# Shaping a nanobody against D-alanine–poly(phosphoribitol) ligase subunit 2

The binder covers a largely helical surface on D-alanine–poly(phosphoribitol) ligase subunit 2 from Eubacteriales. Methionines and valines form a hydrophobic patch there, bordered by acidic side chains and short stretches of loop.

Target sequence: MNELLEILHEINPATEFKGRTDLVDSGDLDSMSLVMLVSELNDEFDITIRVTDITPENFNSTENIMKLIHRLQSED

Starting nanobody (VHH): QLQLVESGGGLVQAGGSMRLSCAASGSIESDVMGWHRQAPGKQRELVAAIYRNYEFYDDSVKGRFTISRDNTKNTVYLQMNSLKVEDTAVYYCARRVRKGDAETYWGQGTQVTVSS

The two are predicted to dock like this:
């Protein structure tokens, strides 16, 4: 979680990410930000996020992003 | 100023190829560079993006379009092959700086028209 929050802060330093459930829906994580985020998460967590994983359901909250990461780590 | 200058658009027959170029002011090595398109009556959509070693493609163009960049020229390219009438749109170069203000910068757009 802390690694995720550090990456998110670098990508969008003006946004508060904790407690949010609308990160994609609000536009705070737009398409270009998601490309950057996915690349950073792949490297940090040694995973491969697929285009089909890039959904509001998965990316609207930090809790759901961490669930995606853990799922992909278990699929290794 | 962070300026983006697109070139390479125009008229092409279906099945043809075209390469778009986007010259940026300043270094793009650490940025997300992307191509968006907007067809008449539709919203602007991300078509392809490049960040470090990561390339993203929309499913509608995967296998047909290739994004690339030349960091020494601060230029990003979109190679478009097997063009379809449905690819007709204004194509915009976009730059999202990794550090700093989290803003996306847009070019003026270049028209791509694919005729049957």
């Amino acid at each position: 979680m802390n690694e995720l929050l550090e990456i998110l802060h670098e990508i969008n330093p003006a946004t508060e990410f904790k407690g949010r459930t609308d990160l994609v829906d609000s536009g705070d994580l737009d398409s270009m930000s998601l490309v950057m985020l996915v690349s950073e998460l792949n490297d940090e967590f040694d995973i491969t996020i697929r285009v089909t994983d890039i959904t509001p359901e998965n990316f609207n909250s930090t809790e759901n992003i961490m669930k995606l990461i853990h799922r992909l780590q278990s699929e290794d | 100023q962070l300026q983006l200058v697109e070139s390479g658009g125009g008229l092409v027959q279906a099945g043809g190829s075209m390469r778009l170029s986007c010259a940026a002011s300043g270094s793009i090595e650490s940025d997300v560079m992307g191509w968006h398109r907007q067809a008449p009556g539709k919203q602007r959509e991300l078509v392809a993006a490049i960040y470090r070693n990561y390339e993203f493609y929309d499913d509608s163009v995967k296998g047909r379009f290739t994004i690339s960049r030349d960091n020494t020229k601060n230029t990003v390219y979109l190679q478009m092959n097997s063009l379809k009438v449905e690819d007709t749109a204004v194509y915009y170069c976009a730059r999202r700086v990794r550090k700093g203000d989290a803003e996306t910068y847009w070019g003026q757009g270049t028209q791509v028209t694919v005729s049957s």

All structures and outcomes described here are computed predictions, not experimental measurements. Numbering runs sequentially along each chain rather than following an antibody scheme. Target residues are identified as such, and all others belong to the binder, mostly to its binding loops CDR1, CDR2 and CDR3. Each variant is made from the best design so far, initially the starting nanobody, and its substitutions are kept only where stated.

## 1. Y51H, F56K, V97M

In CDR2, Tyr51 lies against target Met36 and Ser39 and hydrogen-bonds to target Glu40, while Phe56 covers target Val35 and Val51. Val97 in CDR3 grazes target Met36. In predicted binding, this variant is impaired.

His51 hydrogen-bonds to target Ser39 instead, and Lys56 loses target Val51. The shorter ring or the charge beside hydrophobic surface could be responsible.

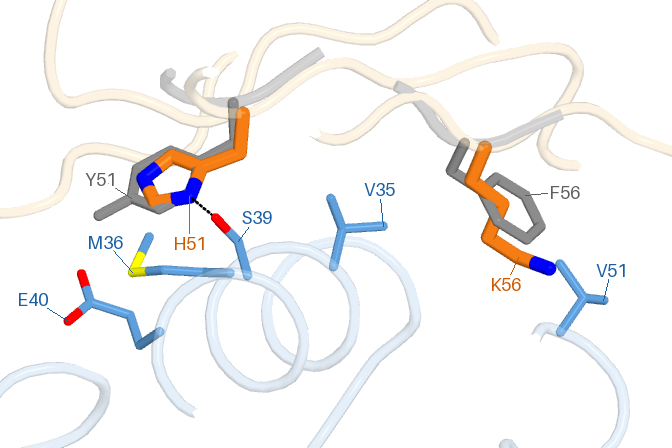
Y51H and F56K near target Val35, Ser39, Glu40 and Val51, with old side chains gray, new ones orange and target residues blue. In every panel, a dashed line is a polar contact in that particular model; the description keeps to bonds found in a majority of the models.

## 2. Y51D, Y54V, A94Y

Tyr51 reaches target Glu40, its CDR2 neighbor Tyr54 rests on target Val35, Val38 and Ser39, and Ala94 in CDR3 brushes target Met32. Following these substitutions, the target is expected to be bound far worse than by the best design so far.

No reliable bound structure emerges. Plausibly, removing the CDR2 rings costs packing, and Asp51 repels target Glu40.

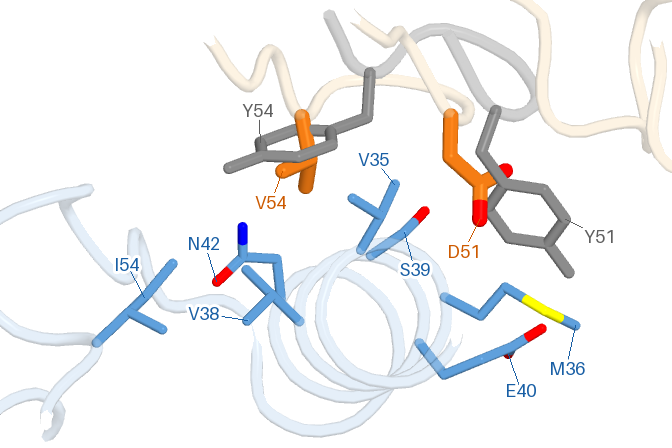
Y54V and Y51D beside target Val35, Val38, Ser39 and Glu40.

## 3. V32A, F56L, R98Y

Val32 in CDR1 touches target Met32, Val35 and Met36, and Phe56 meets target Val35 and Val51. Arg98 in CDR3 forms salt bridges with target Glu10 and Glu40. The substitutions likely make the modelled binder neither tighter nor looser.

Ala32 retains target Met36, Leu56 meets target Val51 and Ile54, and Tyr98 hydrogen-bonds to target Glu10. Arg98's salt bridges seem replaceable, although a new one between Arg96 and target Asp30 may compensate.

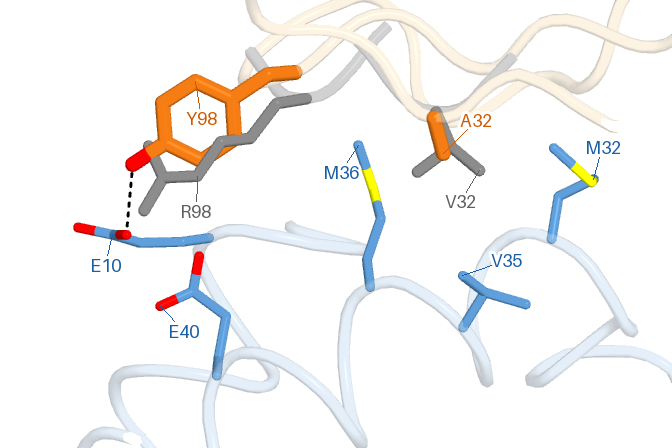
R98Y and V32A with target Glu10, Met32, Met36 and Glu40.

## 4. V32W, A49F, F56I, Y57W

Val32 and the CDR2 residues Ala49 and Phe56 all contact target Val35, while Tyr57 skims target Val51. Per the model, these substitutions probably impair recognition severely.

The binder cannot be placed with confidence. Large rings at positions 32 and 49 may crowd a helix that already sits close.

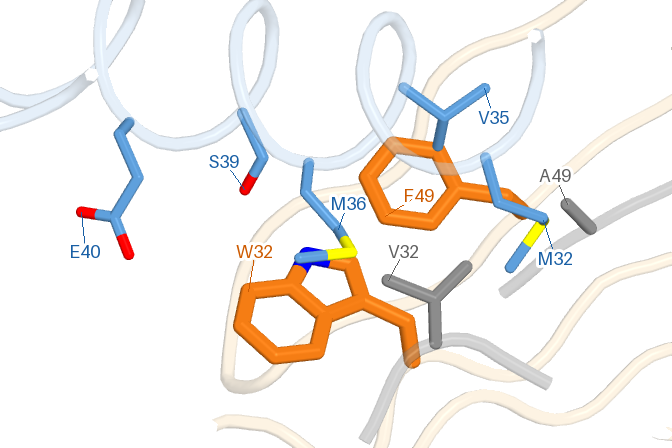
V32W and A49F facing target Met32, Val35 and Met36.

## 5. V32M, M33W, Y51I, R96I

Val32 and, marginally, Met33 touch target Met32, and Tyr51 bonds to target Glu40. Arg96 in CDR3 lies along target Met32 and Met36, hydrogen-bonding to target Ser33 and the backbone of target Ile11. The prediction: a much worse binder.

There is no dependable structure to inspect, but isoleucine side chains cannot supply the hydrogen bonds of Tyr51 or Arg96, which may contribute.

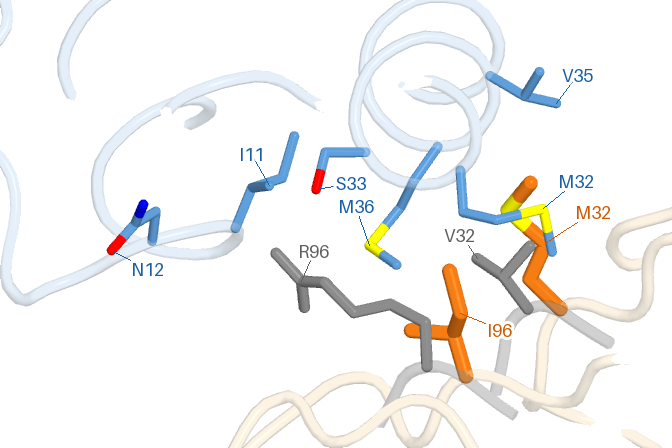
R96I and V32M near target Ile11, Met32, Ser33 and Met36.

## 6. A94R, R96T, R98G

Ala94 grazes target Met32, Arg96 links target Ile11 and Ser33, and Arg98 pairs with target Glu10 and Glu40. Binding is predicted to be impaired.

The bound arrangement is uncertain. Threonine and glycine probably lack the reach of the arginines they replace.

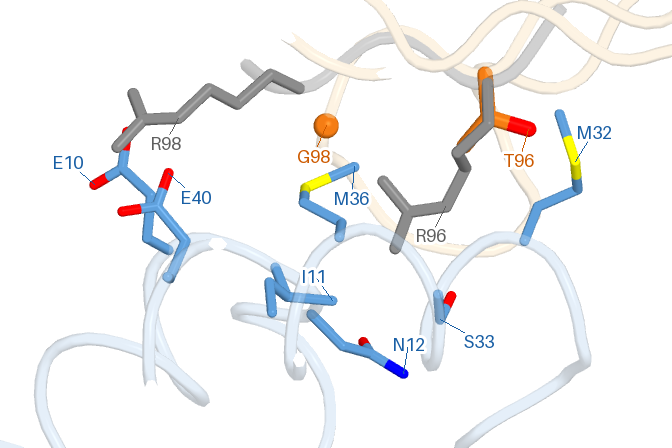
R96T and R98G with target Glu10, Ile11, Ser33 and Glu40.

## 7. V32A, R96K, A102G

Val32 sits on the hydrophobic patch, Arg96 bonds to target Ile11 and Ser33, and Ala102 in CDR3 touches target Asn12. After these substitutions, the target is expected to be bound better than by the best design so far. All three are carried forward.

Lys96 preserves those hydrogen bonds and adds one to target Asn12, while Ala32 and Gly102 make only light contact. Tyr54 shifts toward target Asn42 and Asp43. Lysine's compact charged tip may suit this polar site, though its effect is not isolated.

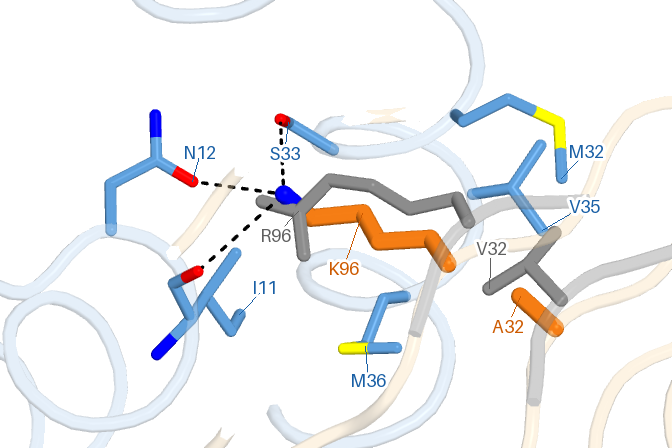
R96K and V32A beside target Ile11, Asn12, Met32 and Ser33.

## 8. R52Q, R95K, K96A

Arg52 in CDR2 forms salt bridges with target Glu40 and Asp43. Arg95 brushes target Met32, and Lys96 bonds to target Ile11, Asn12 and Ser33. These substitutions likely make the modelled binder looser.

Gln52 scarcely reaches the acids, Lys95 stays peripheral, and Ala96 retains only target Met32. The lost polar interactions are the probable cause.

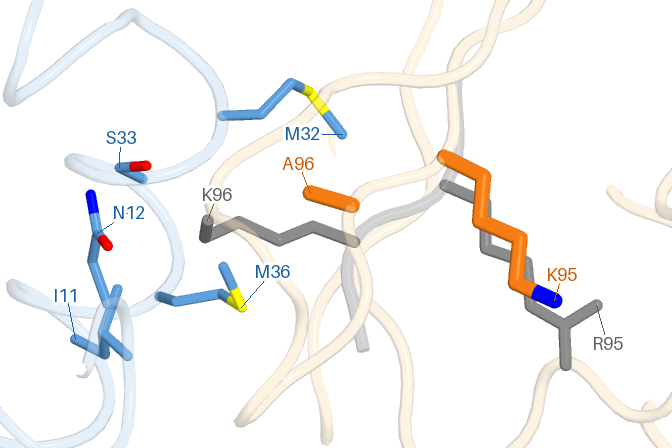
K96A and R95K near target Ile11, Asn12, Met32 and Ser33.

## 9. E55I, F56L, R95Y

Glu55 in CDR2 has no lasting target contact, Phe56 now rests on target Val35 and Val38, and Arg95 grazes target Met32. Per the model, the substitutions probably enhance recognition, and they are kept.

Leu56 retains target Val35, while Ile55 and Tyr95 gain no contacts. Nearby, Tyr51 picks up target Val35 and Tyr54 regains target Val38. CDR2 may settle better on the hydrophobic patch, but the contacts offer no clear explanation.

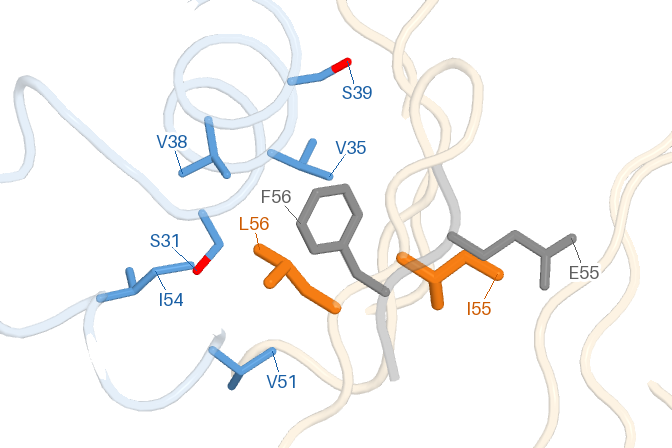
F56L and E55I with target Val35, Val38, Val51 and Ile54.

## 10. R98N, D101Y, G102Y, T104M

Within CDR3, Arg98 pairs with target Glu10 and Glu40, Asp101 and Gly102 skim target Pro13, and Thr104 brushes target Asp30 and Met32. The computed result: a far worse binder.

Asn98 keeps only target Met36, and the new tyrosines add little. Met104 leans on target Met32, but Lys96 loses its bond to target Asn12. Shortening residue 98 and crowding the loop may both matter.

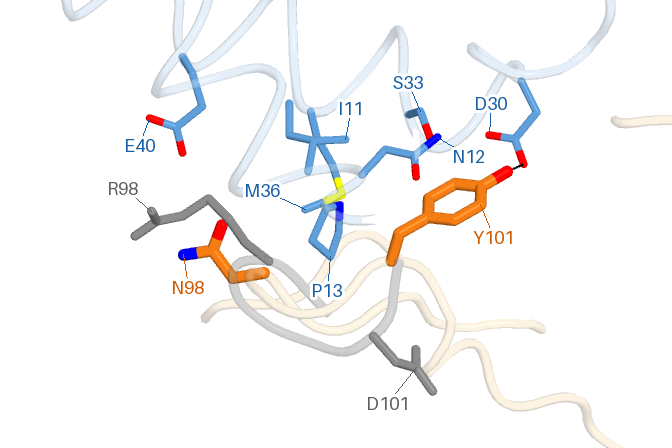
R98N and D101Y near target Asn12, Pro13, Met36 and Glu40.

## 11. S30T, Y54F, R98Y, K99G

Ser30 in CDR1 makes no steady contact. Tyr54 touches target Val35, Val38 and Ile54 and hydrogen-bonds to the backbone of target Ile49. Arg98 and Lys99 both engage target Glu10. In predicted binding, this variant is improved, and it becomes the best design so far.

Phe54 gives up the hydrogen bond but adds target Val51. Tyr98 lies across target Glu10, Ile11, Met36 and Glu40 without salt bridges. Gly99 preserves a backbone hydrogen bond to target Glu10, and Thr30 stays clear. Broader nonpolar packing plausibly outweighs the polar losses.

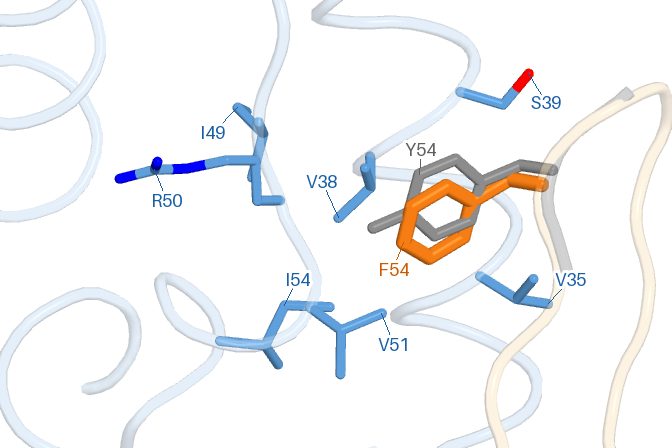
Y54F among target Val35, Val38, Ile49, Val51 and Ile54.

## 12. F54L, Y95F, G102M

Phe54 spans target Val35, Val38, Val51 and Ile54. Tyr95 grazes target Met32, and Gly102 skims target Ile11 through Pro13. With these substitutions, the target is expected to be bound much less well.

Leu54 loses target Val51 and Ile54, Phe95 remains marginal, and Met102 reaches target Ala14. Leucine may be too short to span the cluster, and bulk at 102 may also interfere.

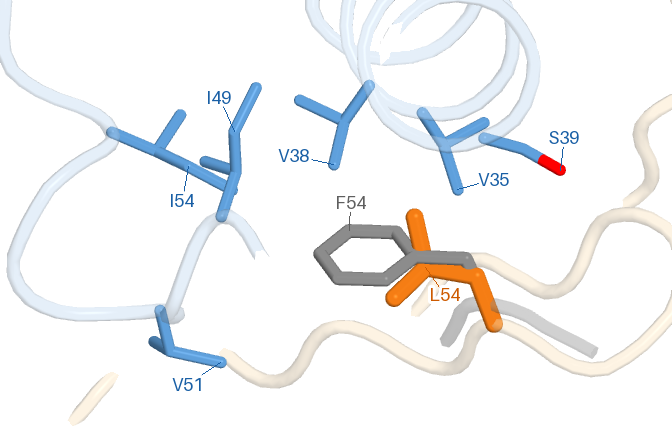
F54L beside target Val35, Val38, Val51 and Ile54.

## 13. F54Y, Y95R, K96R, V97L

Phe54 occupies that hydrophobic cluster, and Lys96 bonds to target Ile11 and Asn12. Tyr95 and Val97 lightly touch target Met32 and Met36, respectively. The substitutions likely make the modelled binder far looser.

Tyr54 loses target Val51 and Ile54, and Arg96 bonds to target Ser33 in place of target Asn12. Positions 95 and 97 remain peripheral. Three substitutions undo earlier ones, which supports those changes collectively.

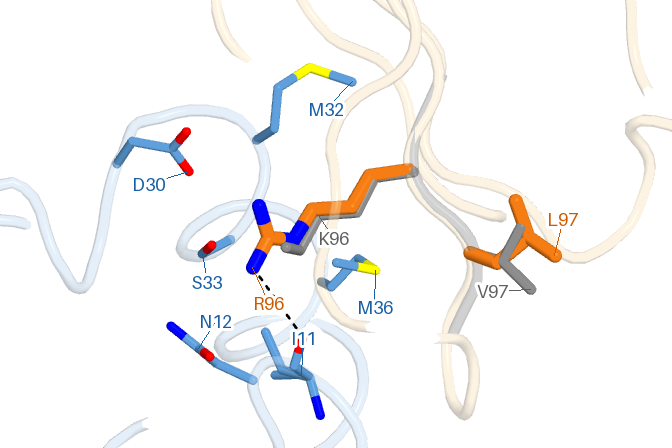
K96R and V97L with target Ile11, Asn12, Ser33 and Met36.

## 14. F54L, A94F, K96F, T104I

Phe54 reaches target Val51 and Ile54, Lys96 bonds to target Ile11 and Asn12, and Ala94 and Thr104 brush target Met32. According to the model, recognition probably suffers greatly.

No trustworthy complex is obtained. Phe96 cannot replace lysine's hydrogen bonds, and Leu54 may again cover too little surface.

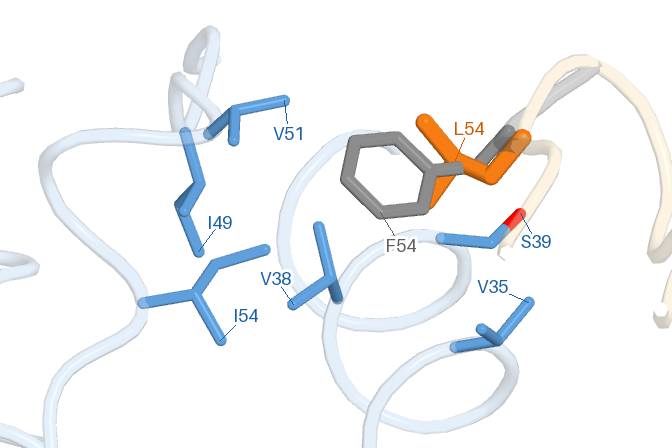
F54L near target Val35, Val38, Val51 and Ile54.

## 15. Y51F, N53T, F54Y

Tyr51 hydrogen-bonds to target Glu40, Asn53 has no persistent contact, and Phe54 sits in the hydrophobic cluster. The prediction: a worse binder.

Phe51 loses target Glu40, Thr53 stays clear, and Tyr54 again loses target Val51 and Ile54. A hydroxyl at 54 may shift the ring away from its best packing, although removing the one at 51 could contribute.

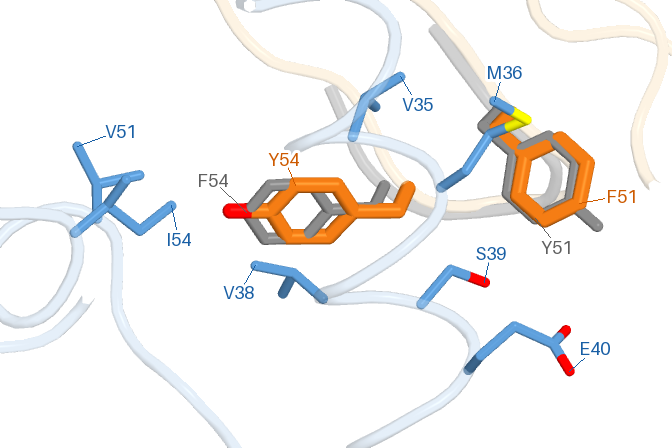
F54Y and Y51F with target Val35, Glu40, Val51 and Ile54.

## 16. Y51K, F54V, I55P, V97I

Tyr51 and Phe54 cover the helix between target Val35 and Glu40. Ile55 grazes target Val35 and Val51, and Val97 skims target Glu10 and Met36. Computed binding is strongly impaired.

Lys51 gains a salt bridge with target Glu40, but Val54 hardly reaches the surface, and Pro55 and Ile97 stay marginal. The charge pair apparently cannot offset lost packing, and proline may distort CDR2.

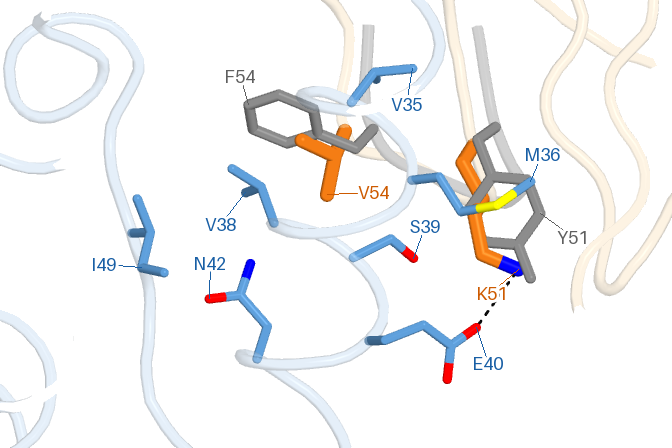
Y51K and F54V facing target Val35, Val38 and Glu40.

## 17. Y51F, R52K, V97M, T104L

Tyr51 bonds to target Glu40, and Arg52 pairs with target Glu40 and Asp43. Val97 and Thr104 brush target Met36 and Met32, respectively. Following these substitutions, the target is expected to be bound about as well as by the best design so far, which stays in place.

Lys52 keeps the salt bridges, Phe51 keeps the packing without the hydrogen bond, and Leu104 rests on target Met32. The ring at 51 and positive charge at 52 may matter more than the exact residues.

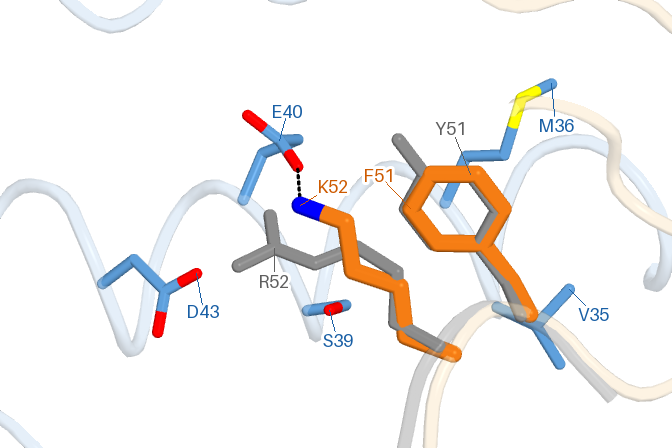
Y51F and R52K beside target Met36, Glu40 and Asp43.

## 18. A49L, V97W, Y98R, G102S

Ala49 contacts target Val35, and Tyr98 covers target Glu10, Ile11, Met36 and Glu40. Val97 grazes target Met36, and Gly102 skims the loop around target Pro13. These substitutions likely make the modelled binder much looser.

Leu49 adds target Ser31 and Met32, Arg98 restores salt bridges but loses target Ile11, and Ser102 presses on target Pro13. Trp97 makes little contact. These contacts do not explain so large a drop, though crowding is possible.

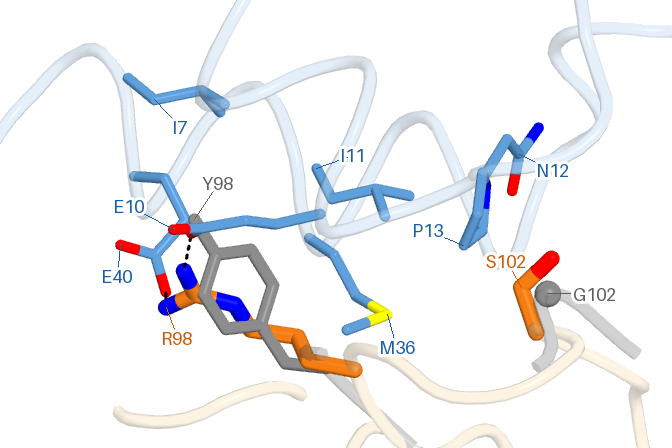
Y98R and G102S near target Glu10, Ile11, Pro13 and Glu40.

## The resulting design

Variant 11 is the best overall and is predicted to bind far better than the start, with a confidently modelled interface. It carries S30T, V32A, Y54F, E55I, F56L, R95Y, R96K, R98Y, K99G and A102G.

Final sequence: QLQLVESGGGLVQAGGSMRLSCAASGSIETDAMGWHRQAPGKQRELVAAIYRNFILYDDSVKGRFTISRDNTKNTVYLQMNSLKVEDTAVYYCAYKVYGGDGETYWGQGTQVTVSS

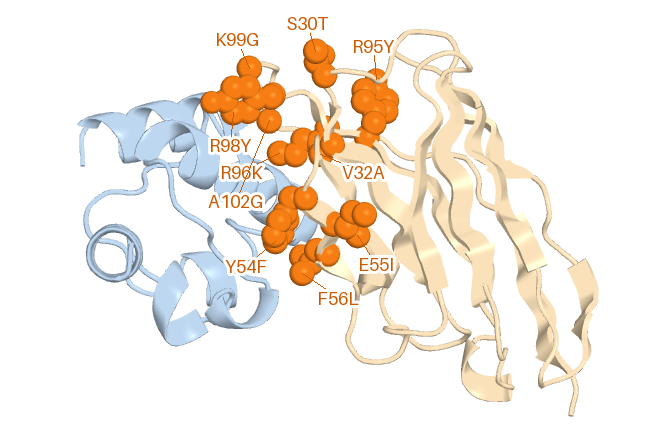
The final complex, with the target pale blue, the binder pale orange and side chains that differ from the start as orange spheres.

## What this target wants from a binder

Because substitutions come in groups, preferences at single positions are inferences. In CDR2, the predictions favor an aromatic ring at 51 over target Val35, Met36 and Ser39, and a positive charge at 52 beside target Glu40 and Asp43. They favor phenylalanine at 54, spanning target Val35, Val38, Val51 and Ile54, with leucine nearby at 56. Framework His36 and Leu46 add contact with target Met32 and Ser31, respectively.

In CDR3, they favor lysine at 96, lying along the target methionines and hydrogen-bonding to target Ile11 and Asn12. Position 98 suits a large side chain such as tyrosine and need not be charged, while position 99 holds target Glu10 through its backbone alone.

The predictions argue against smaller aliphatic residues at 54, short or purely hydrophobic residues at 96, and added bulk at 32, 49, 94 and 102. An extra salt bridge does not by itself ensure better predicted binding, so the fit to the hydrophobic patch deserves priority.